The target is a DUF2853 domain-containing protein from Gammaproteobacteria.

Target sequence: MSQLDQKIELYTKSLVEKCGVTPDADLLKAVTKAMGPSIYNADAEIVAAGEKDEVTTLKENFIKGKLGVTNQAQVDAAFDAAVEKMGSSNPRKYRAVLSYLIVVDLGKQSLFV

Starting antibody Fv, numbered sequentially along each chain: VH: QVQLQQSGPGLVKPSQTLSLTCTVAGGSISSGYAQWSWIRQPAGKGLEWIGRIYGDGSTKYNPSLKSRVTISVDTSKNQFSLRLSSVTAEDTAVYYCARDSMGKTENIPGFDVWGKGTTVTVSS VL: AIRMTQSPSSLSASVGDRVTITCQASQDVILLLNWYQQKPGKAPKLLIYVASTLATGVPSRFSGSGFGTDFTFTISSLQPEDIATYYCQQNFYSPKTFGQGTKLEIK

Structure prediction before any mutation:
Amino acid sequence: MSQLDQKIELYTKSLVEKCGVTPDADLLKAVTKAMGPSIYNADAEIVAAGEKDEVTTLKENFIKGKLGVTNQAQVDAAFDAAVEKMGSSNPRKYRAVLSYLIVVDLGKQSLFV
Amino acid sequence: QVQLQQSGPGLVKPSQTLSLTCTVAGGSISSGYAQWSWIRQPAGKGLEWIGRIYGDGSTKYNPSLKSRVTISVDTSKNQFSLRLSSVTAEDTAVYYCARDSMGKTENIPGFDVWGKGTTVTVSS
Amino acid sequence: AIRMTQSPSSLSASVGDRVTITCQASQDVILLLNWYQQKPGKAPKLLIYVASTLATGVPSRFSGSGFGTDFTFTISSLQPEDIATYYCQQNFYSPKTFGQGTKLEIK
Repeated sequence: MSQLDQKIELYTKSLVEKCGVTPDADLLKAVTKAMGPSIYNADAEIVAAGEKDEVTTLKENFIKGKLGVTNQAQVDAAFDAAVEKMGSSNPRKYRAVLSYLIVVDLGKQSLFV
Repeated sequence: QVQLQQSGPGLVKPSQTLSLTCTVAGGSISSGYAQWSWIRQPAGKGLEWIGRIYGDGSTKYNPSLKSRVTISVDTSKNQFSLRLSSVTAEDTAVYYCARDSMGKTENIPGFDVWGKGTTVTVSS
Repeated sequence: AIRMTQSPSSLSASVGDRVTITCQASQDVILLLNWYQQKPGKAPKLLIYVASTLATGVPSRFSGSGFGTDFTFTISSLQPEDIATYYCQQNFYSPKTFGQGTKLEIK
């Protein structure tokens, strides 16, 4: 089992158990690969949803930049909905899981699969 | 609440293109959490997944059929469609459209909503 | 593609019997395994998703278990209305694949 396959299993369990979402494996792999090597660093693979700089970077670089969604209210709503789905008190908000939920919420699957 | 209404001809001649349409009622085809799929079943046999489309148009096809399959979405009509080209007698089956809701609130993961099926016979 | 193998292919049992059907995936599908019931002339009906969760309105005599590659479907006390063909289906990888089916009959 590759390191990526191990992460996909981890993120699948998180999506099912924490978010009530069953992932599309192809989409989850593509989104996970798009996160880059940060997924293999325990601190970097987790999003600190209360850190303003980190949240702003994700909104600007991923949601606006990668997904092409520029309406600020839509960007903020998609981010907030994804965090809520993961559970606000959840200490292990994986970047790939958060990004997957945002892609699905905004209907941007075609950018990845 | 979501219902799938199938339409299309039940008789197709060999080498022609099979064309079926599925209309989504009671929900939006543009939902990001749903996969809209076609599945077929030859008489007395098992189920074969043909492919799926997301509301934004992204498709994935079964490799066994890939060169002959096109699935498309028309969001203005809340419909998705199947085209299967160059049909033979081996394509005779009941064809279903189905939704995989991917587990968003009040939706059950898996193929939880199915059309009633269209019996398609490929015959001269 | 992930091959799904059901056992048995057919089964005859009496009302009140415990019925068990197994499903084996050729690759790890984690817990994304569904069970469907299909009656003649009808579309399949989802009974169980994510290996063990009953779909809404499904009687509690139906249950599922398993993880990875090996899954089990059980009817705790068979009823006359349970005559059908049952399918497992992995819902994680494309192409989505079904088992070959288990035809259940009442003795």

All structures and binding effects here come from computation, not experiment.

## Mutant 1

Q: Light-chain F92 rests against target T12 and A25, with a backbone hydrogen bond to A25. What does F92->D do?

A: Predicted affinity falls sharply, and the starting design remains the parent sequence, the best so far. No reliable binding pose emerges. Acidic target E9, D24 and D26 may repel the added negative charge.

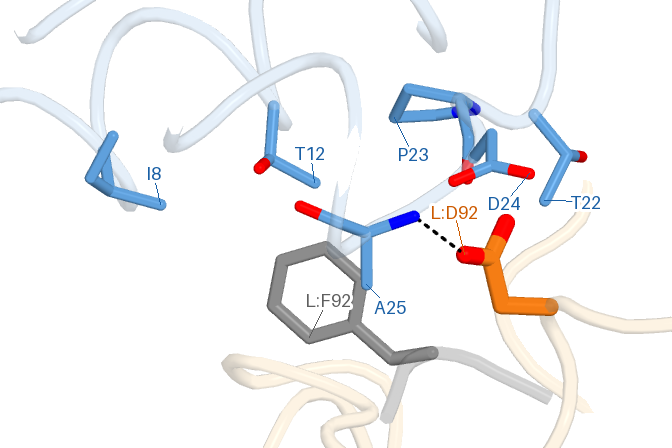
Light-chain F92->D near target T12 and A25, with the old side chain gray, the new one orange and target residues blue. Dashes in these pictures mark polar contacts in a single prediction; the description keeps to bonds found in a majority of the models.

## Mutant 2

Q: Heavy-chain Y54 hydrogen-bonds to target D24 and lies against Q109. How does Y54->F fare?

A: It is inferior by the score and is dropped. The ring still meets Q109, but without its hydroxyl it cannot bond to D24, the likely cost. D24 also trades its salt bridge with heavy-chain R52 for one with light-chain K96.

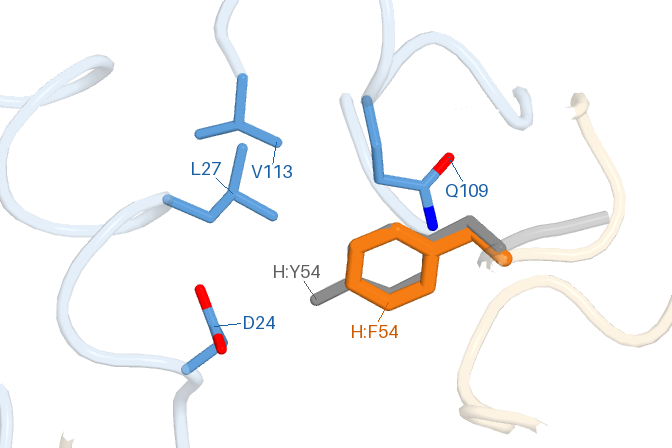
Heavy-chain Y54->F beside target D24 and Q109.

## Mutant 3

Q: Heavy-chain K104, in CDR-H3, only grazes target G20 and K85. What follows from K104->M?

A: Predicted affinity rises, making this the parent sequence. Methionine settles against target V21 and V104, while heavy-chain Y33 loses its packing with K85 and V104. An uncharged, greasy side chain probably suits these valines and avoids repulsion from K85.

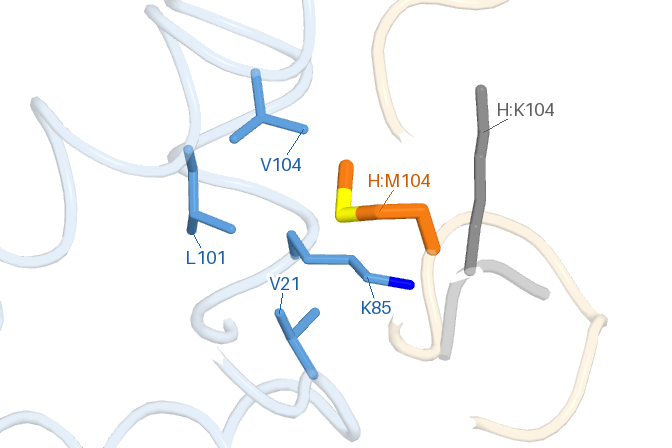
Heavy-chain K104->M among target V21, K85, L101 and V104.

## Mutant 4

Q: Heavy-chain D100 has no lasting contact with the target. What about D100->R?

A: The mutant is far inferior by the score and is discarded. Arginine forms a salt bridge with target D24, but heavy-chain R52 and Y54 lose their bonds to it. The newcomer seems to displace better-placed partners.

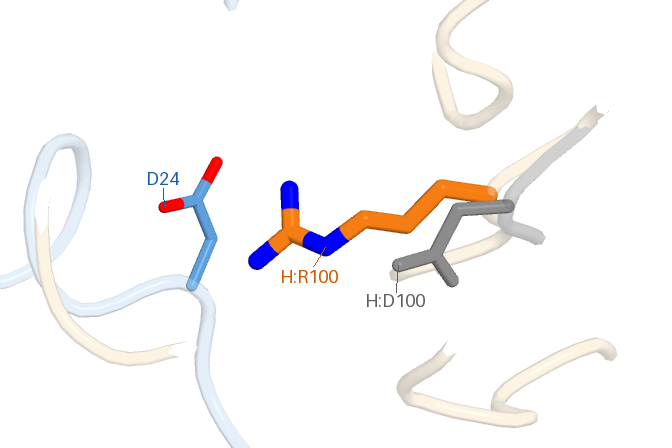
Heavy-chain D100->R near target D24, with the old binder laid onto the new pose.

## Mutant 5

Q: Heavy-chain S58 touches target S110 and hydrogen-bonds to the V113 backbone, while light-chain L32 leans on target T22 and P23. What if heavy-chain S58->R and light-chain L32->R come together?

A: Predicted affinity falls steeply, so neither is kept. The complex has no dependable pose. Long, charged side chains may crowd these sites, though either change could be responsible.

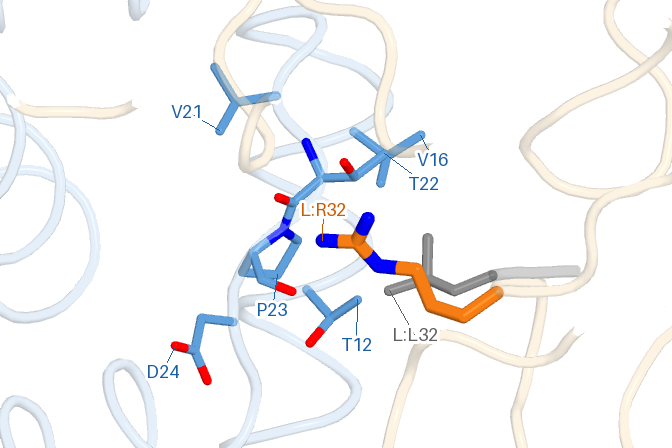
Light-chain L32->R near target T22 and P23, with the mutant laid onto the earlier design's pose.

## Mutant 6

Q: With heavy-chain M104 in place, heavy-chain Y54 still contacts target D24 and Q109. How does Y54->F do here?

A: Predicted affinity falls again, and the parent sequence stands. Q109 packing survives and light-chain K96 reaches D24, but heavy-chain Q35, R52 and F54 make no bond to that aspartate. The hydroxyl appears to help organize this network.

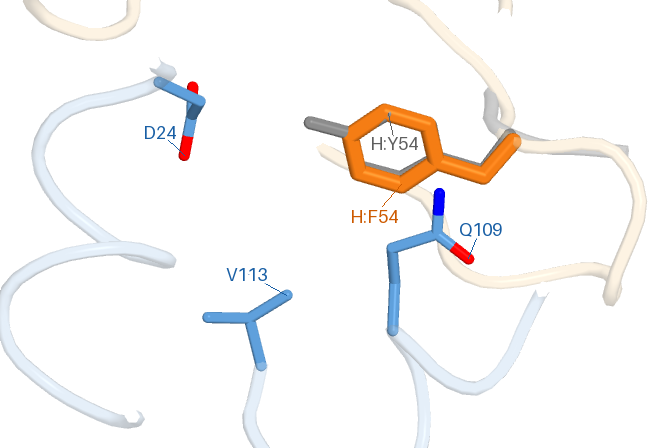
Heavy-chain Y54->F with target D24, Q109 and V113.

## Mutant 7

Q: Heavy-chain Q35 hydrogen-bonds to target D24, and heavy-chain G103 brushes target G20, V21 and K85. What do Q35->R and G103->W do jointly?

A: By the score the pair is far inferior, and both are dropped. No convincing pose is found. Arginine could upset the D24 network, or tryptophan could be too bulky; this mutant cannot tell which.

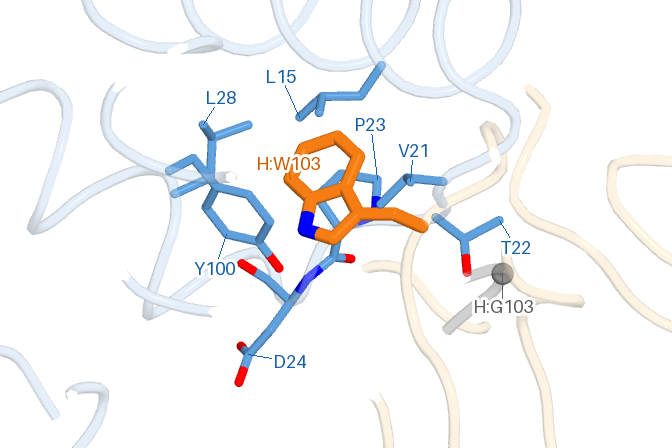
Heavy-chain G103->W near target V21, T22 and P23, with the mutant laid onto the earlier design's pose.

## Mutant 8

Q: Heavy-chain Y33 now skims target V104 and Q109, and light-chain Y93 rests on target A25. What comes of heavy-chain Y33->F with light-chain Y93->H?

A: Predicted affinity falls, leaving the parent sequence unchanged. F33 only grazes V104, H93 makes no steady contact, and light-chain L31 slips off target V16. Thinner packing may explain it, but neither change is isolated.

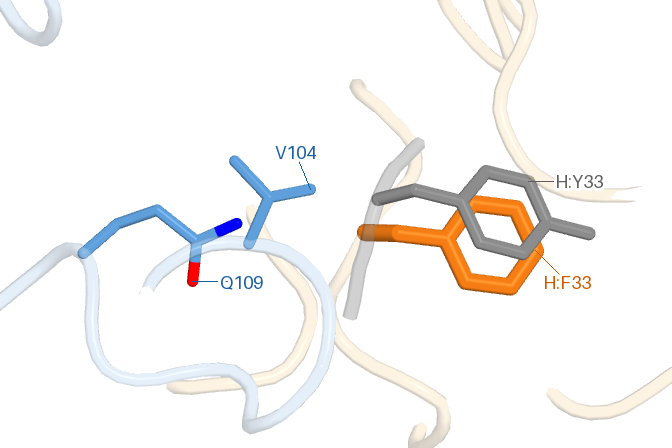
Heavy-chain Y33->F near target V104 and Q109.

## Mutant 9

Q: Light-chain L31 sits against target V16. What is the effect of L31->F?

A: Predicted affinity is about level, and leucine stays. The ring keeps V16 and adds target K13, suggesting room for a larger hydrophobic residue but little reward.

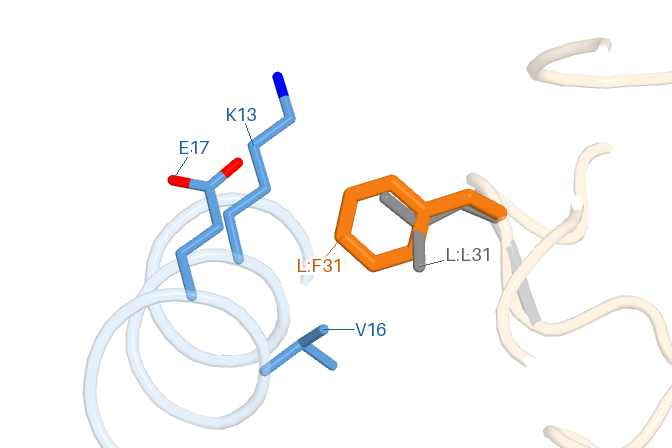
Light-chain L31->F beside target K13, V16 and E17.

## Mutant 10

Q: Heavy-chain Y54 bonds to target D24, and heavy-chain S58 contacts target S110 and V113. How do Y54->F and S58->G combine?

A: A large fall in predicted affinity rules the pair out. F54 lacks the D24 bond, while G58 loses the V113 bond and scarcely reaches S110. Since Y54->F alone costs less, the serine probably contributes too.

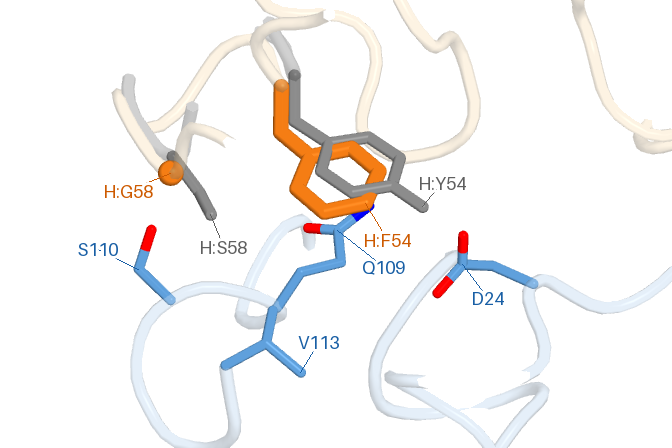
Heavy-chain Y54->F and S58->G with target D24, Q109, S110 and V113.

## Mutant 11

Q: Light-chain S94 lightly touches target D26. What happens when S94->I accompanies heavy-chain Y54->F, at the tyrosine bonded to target D24?

A: The result is inferior by the score and is set aside. I94 finds no steady partner, the D24 bond goes, and heavy-chain K60 loses its salt bridge to D26. Y54->F alone could account for the decline.

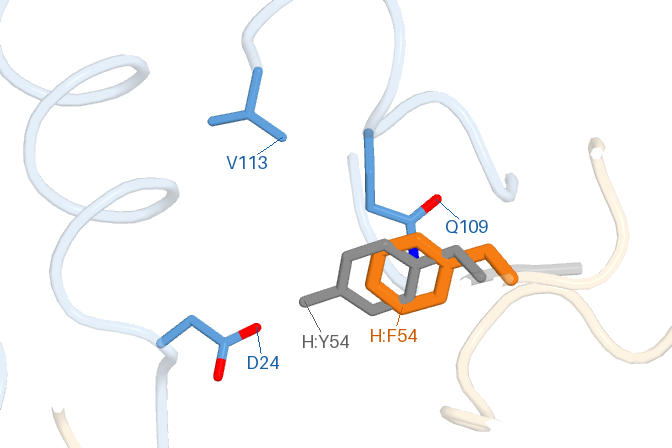
Heavy-chain Y54->F near target D24, Q109 and V113.

## Mutant 12

Q: Heavy-chain G103 makes only glancing contact with target G20, V21 and K85. What does G103->N bring?

A: Predicted affinity rises, and the change joins the parent sequence. Asparagine hydrogen-bonds to K85, and heavy-chain Y33 regains packing with target V21, K85 and V104, though heavy-chain M104 leaves V104. A compact amide plausibly suits the lysine's charged tip.

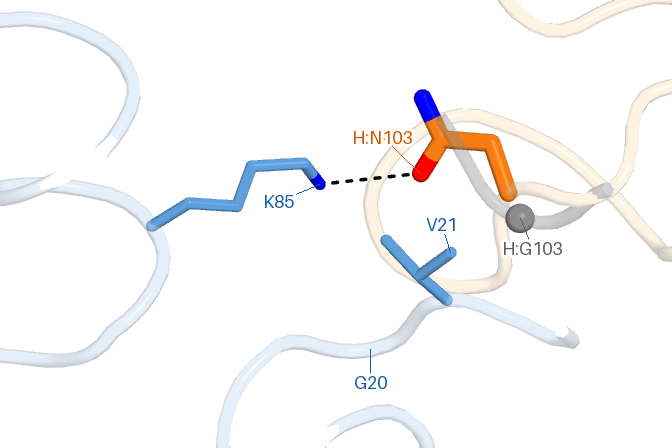
Heavy-chain G103->N beside target G20, V21 and K85.

## Mutant 13

Q: Heavy-chain M102 lies across target P23 and D24 and pairs backbones with T22. How does M102->N turn out?

A: It is far inferior by the score, so methionine remains. No trustworthy pose results. A short polar side chain probably cannot fill methionine's space beside this target loop.

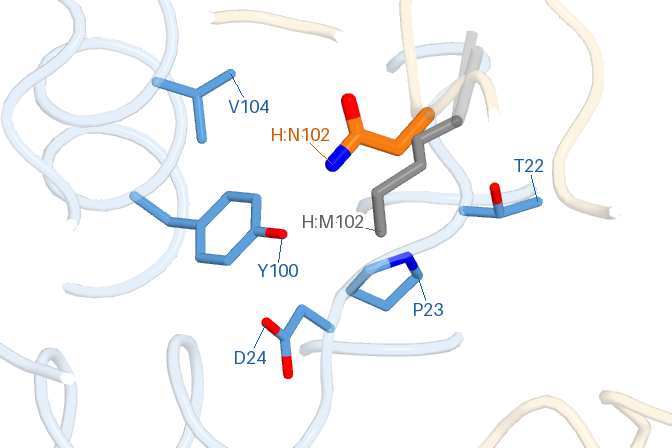
Heavy-chain M102->N near target T22, P23 and D24, with the mutant laid onto the earlier design's pose.

## Mutant 14

Q: Light-chain Y93 contacts target A25. What does Y93->R do?

A: Predicted affinity hardly moves, and the change is not adopted. Arginine just brushes target D5 and A25, and light-chain F92 loses contact with target I8. Weak attraction to acidic neighbors may offset the lost packing.

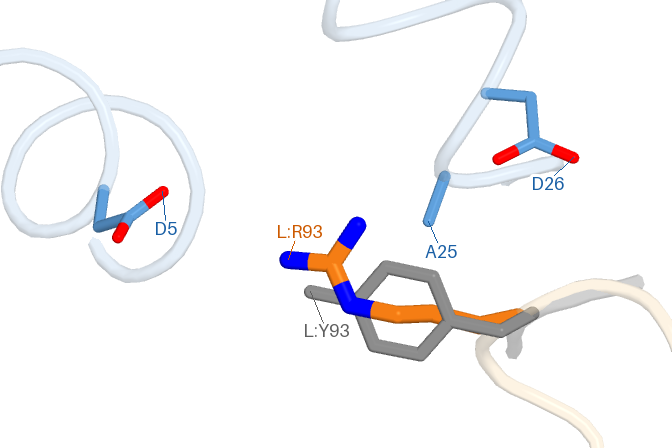
Light-chain Y93->R near target D5, A25 and D26.

## Mutant 15

Q: Heavy-chain Y33 nestles against target V21, K85, L101 and V104. Light-chain F92 covers target I8, T12 and A25 and bonds to the A25 backbone. What do heavy-chain Y33->W and light-chain F92->R yield?

A: The mutant is superior by the score and becomes the parent sequence. W33 keeps the same partners, perhaps covering them more fully. R92 only skims target E9, P23 and A25, and heavy-chain M102 loses its packing with P23 and D24. Arginine may suit the acidic surroundings where aspartate did not, but neither change can be credited alone.

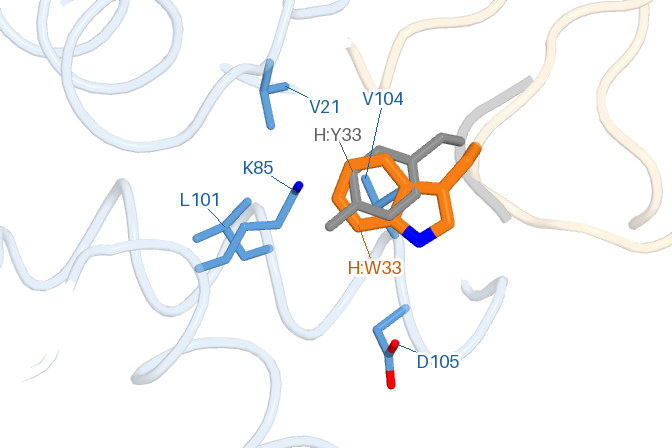
Heavy-chain Y33->W among target V21, K85, L101 and V104.

## The resulting design

The best design carries heavy-chain Y33->W, G103->N and K104->M with light-chain F92->R. Its predicted affinity is far above the start's, and its interface is modelled with confidence.

Final sequence: VH: QVQLQQSGPGLVKPSQTLSLTCTVAGGSISSGWAQWSWIRQPAGKGLEWIGRIYGDGSTKYNPSLKSRVTISVDTSKNQFSLRLSSVTAEDTAVYYCARDSMNMTENIPGFDVWGKGTTVTVSS VL: AIRMTQSPSSLSASVGDRVTITCQASQDVILLLNWYQQKPGKAPKLLIYVASTLATGVPSRFSGSGFGTDFTFTISSLQPEDIATYYCQQNRYSPKTFGQGTKLEIK

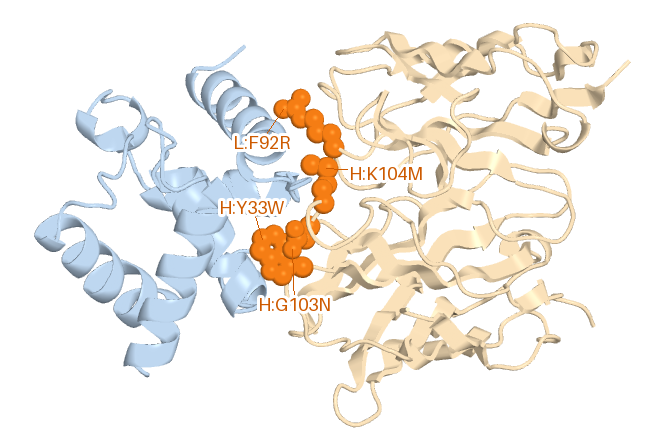
The whole final complex, with the target pale blue, the binder pale orange and side chains that differ from the start as orange spheres.

## What the target wants

The predictions favor a polar network around target D24, supplied by heavy-chain Q35, R52 and Y54 with its hydroxyl. Nearby, heavy-chain K60 pairs with target D26, and the small polar heavy-chain D56 and S58 hold the target's C-terminal end.

Around target V21, they favor a large aromatic at heavy-chain 33 and methionine at heavy-chain 104, with asparagine at heavy-chain 103 bonding to target K85. Heavy-chain 102 does better as methionine than asparagine. Light-chain I30, L31 and L32 provide hydrophobic cover for target T12, V16 and T22.

The predictions argue against a negative charge at light-chain 92 and an arginine at heavy-chain 100 competing for target D24. Arginines at heavy-chain 35 and 58 and light-chain 32, and tryptophan at heavy-chain 103, are also suspect, though each appears only in a paired change.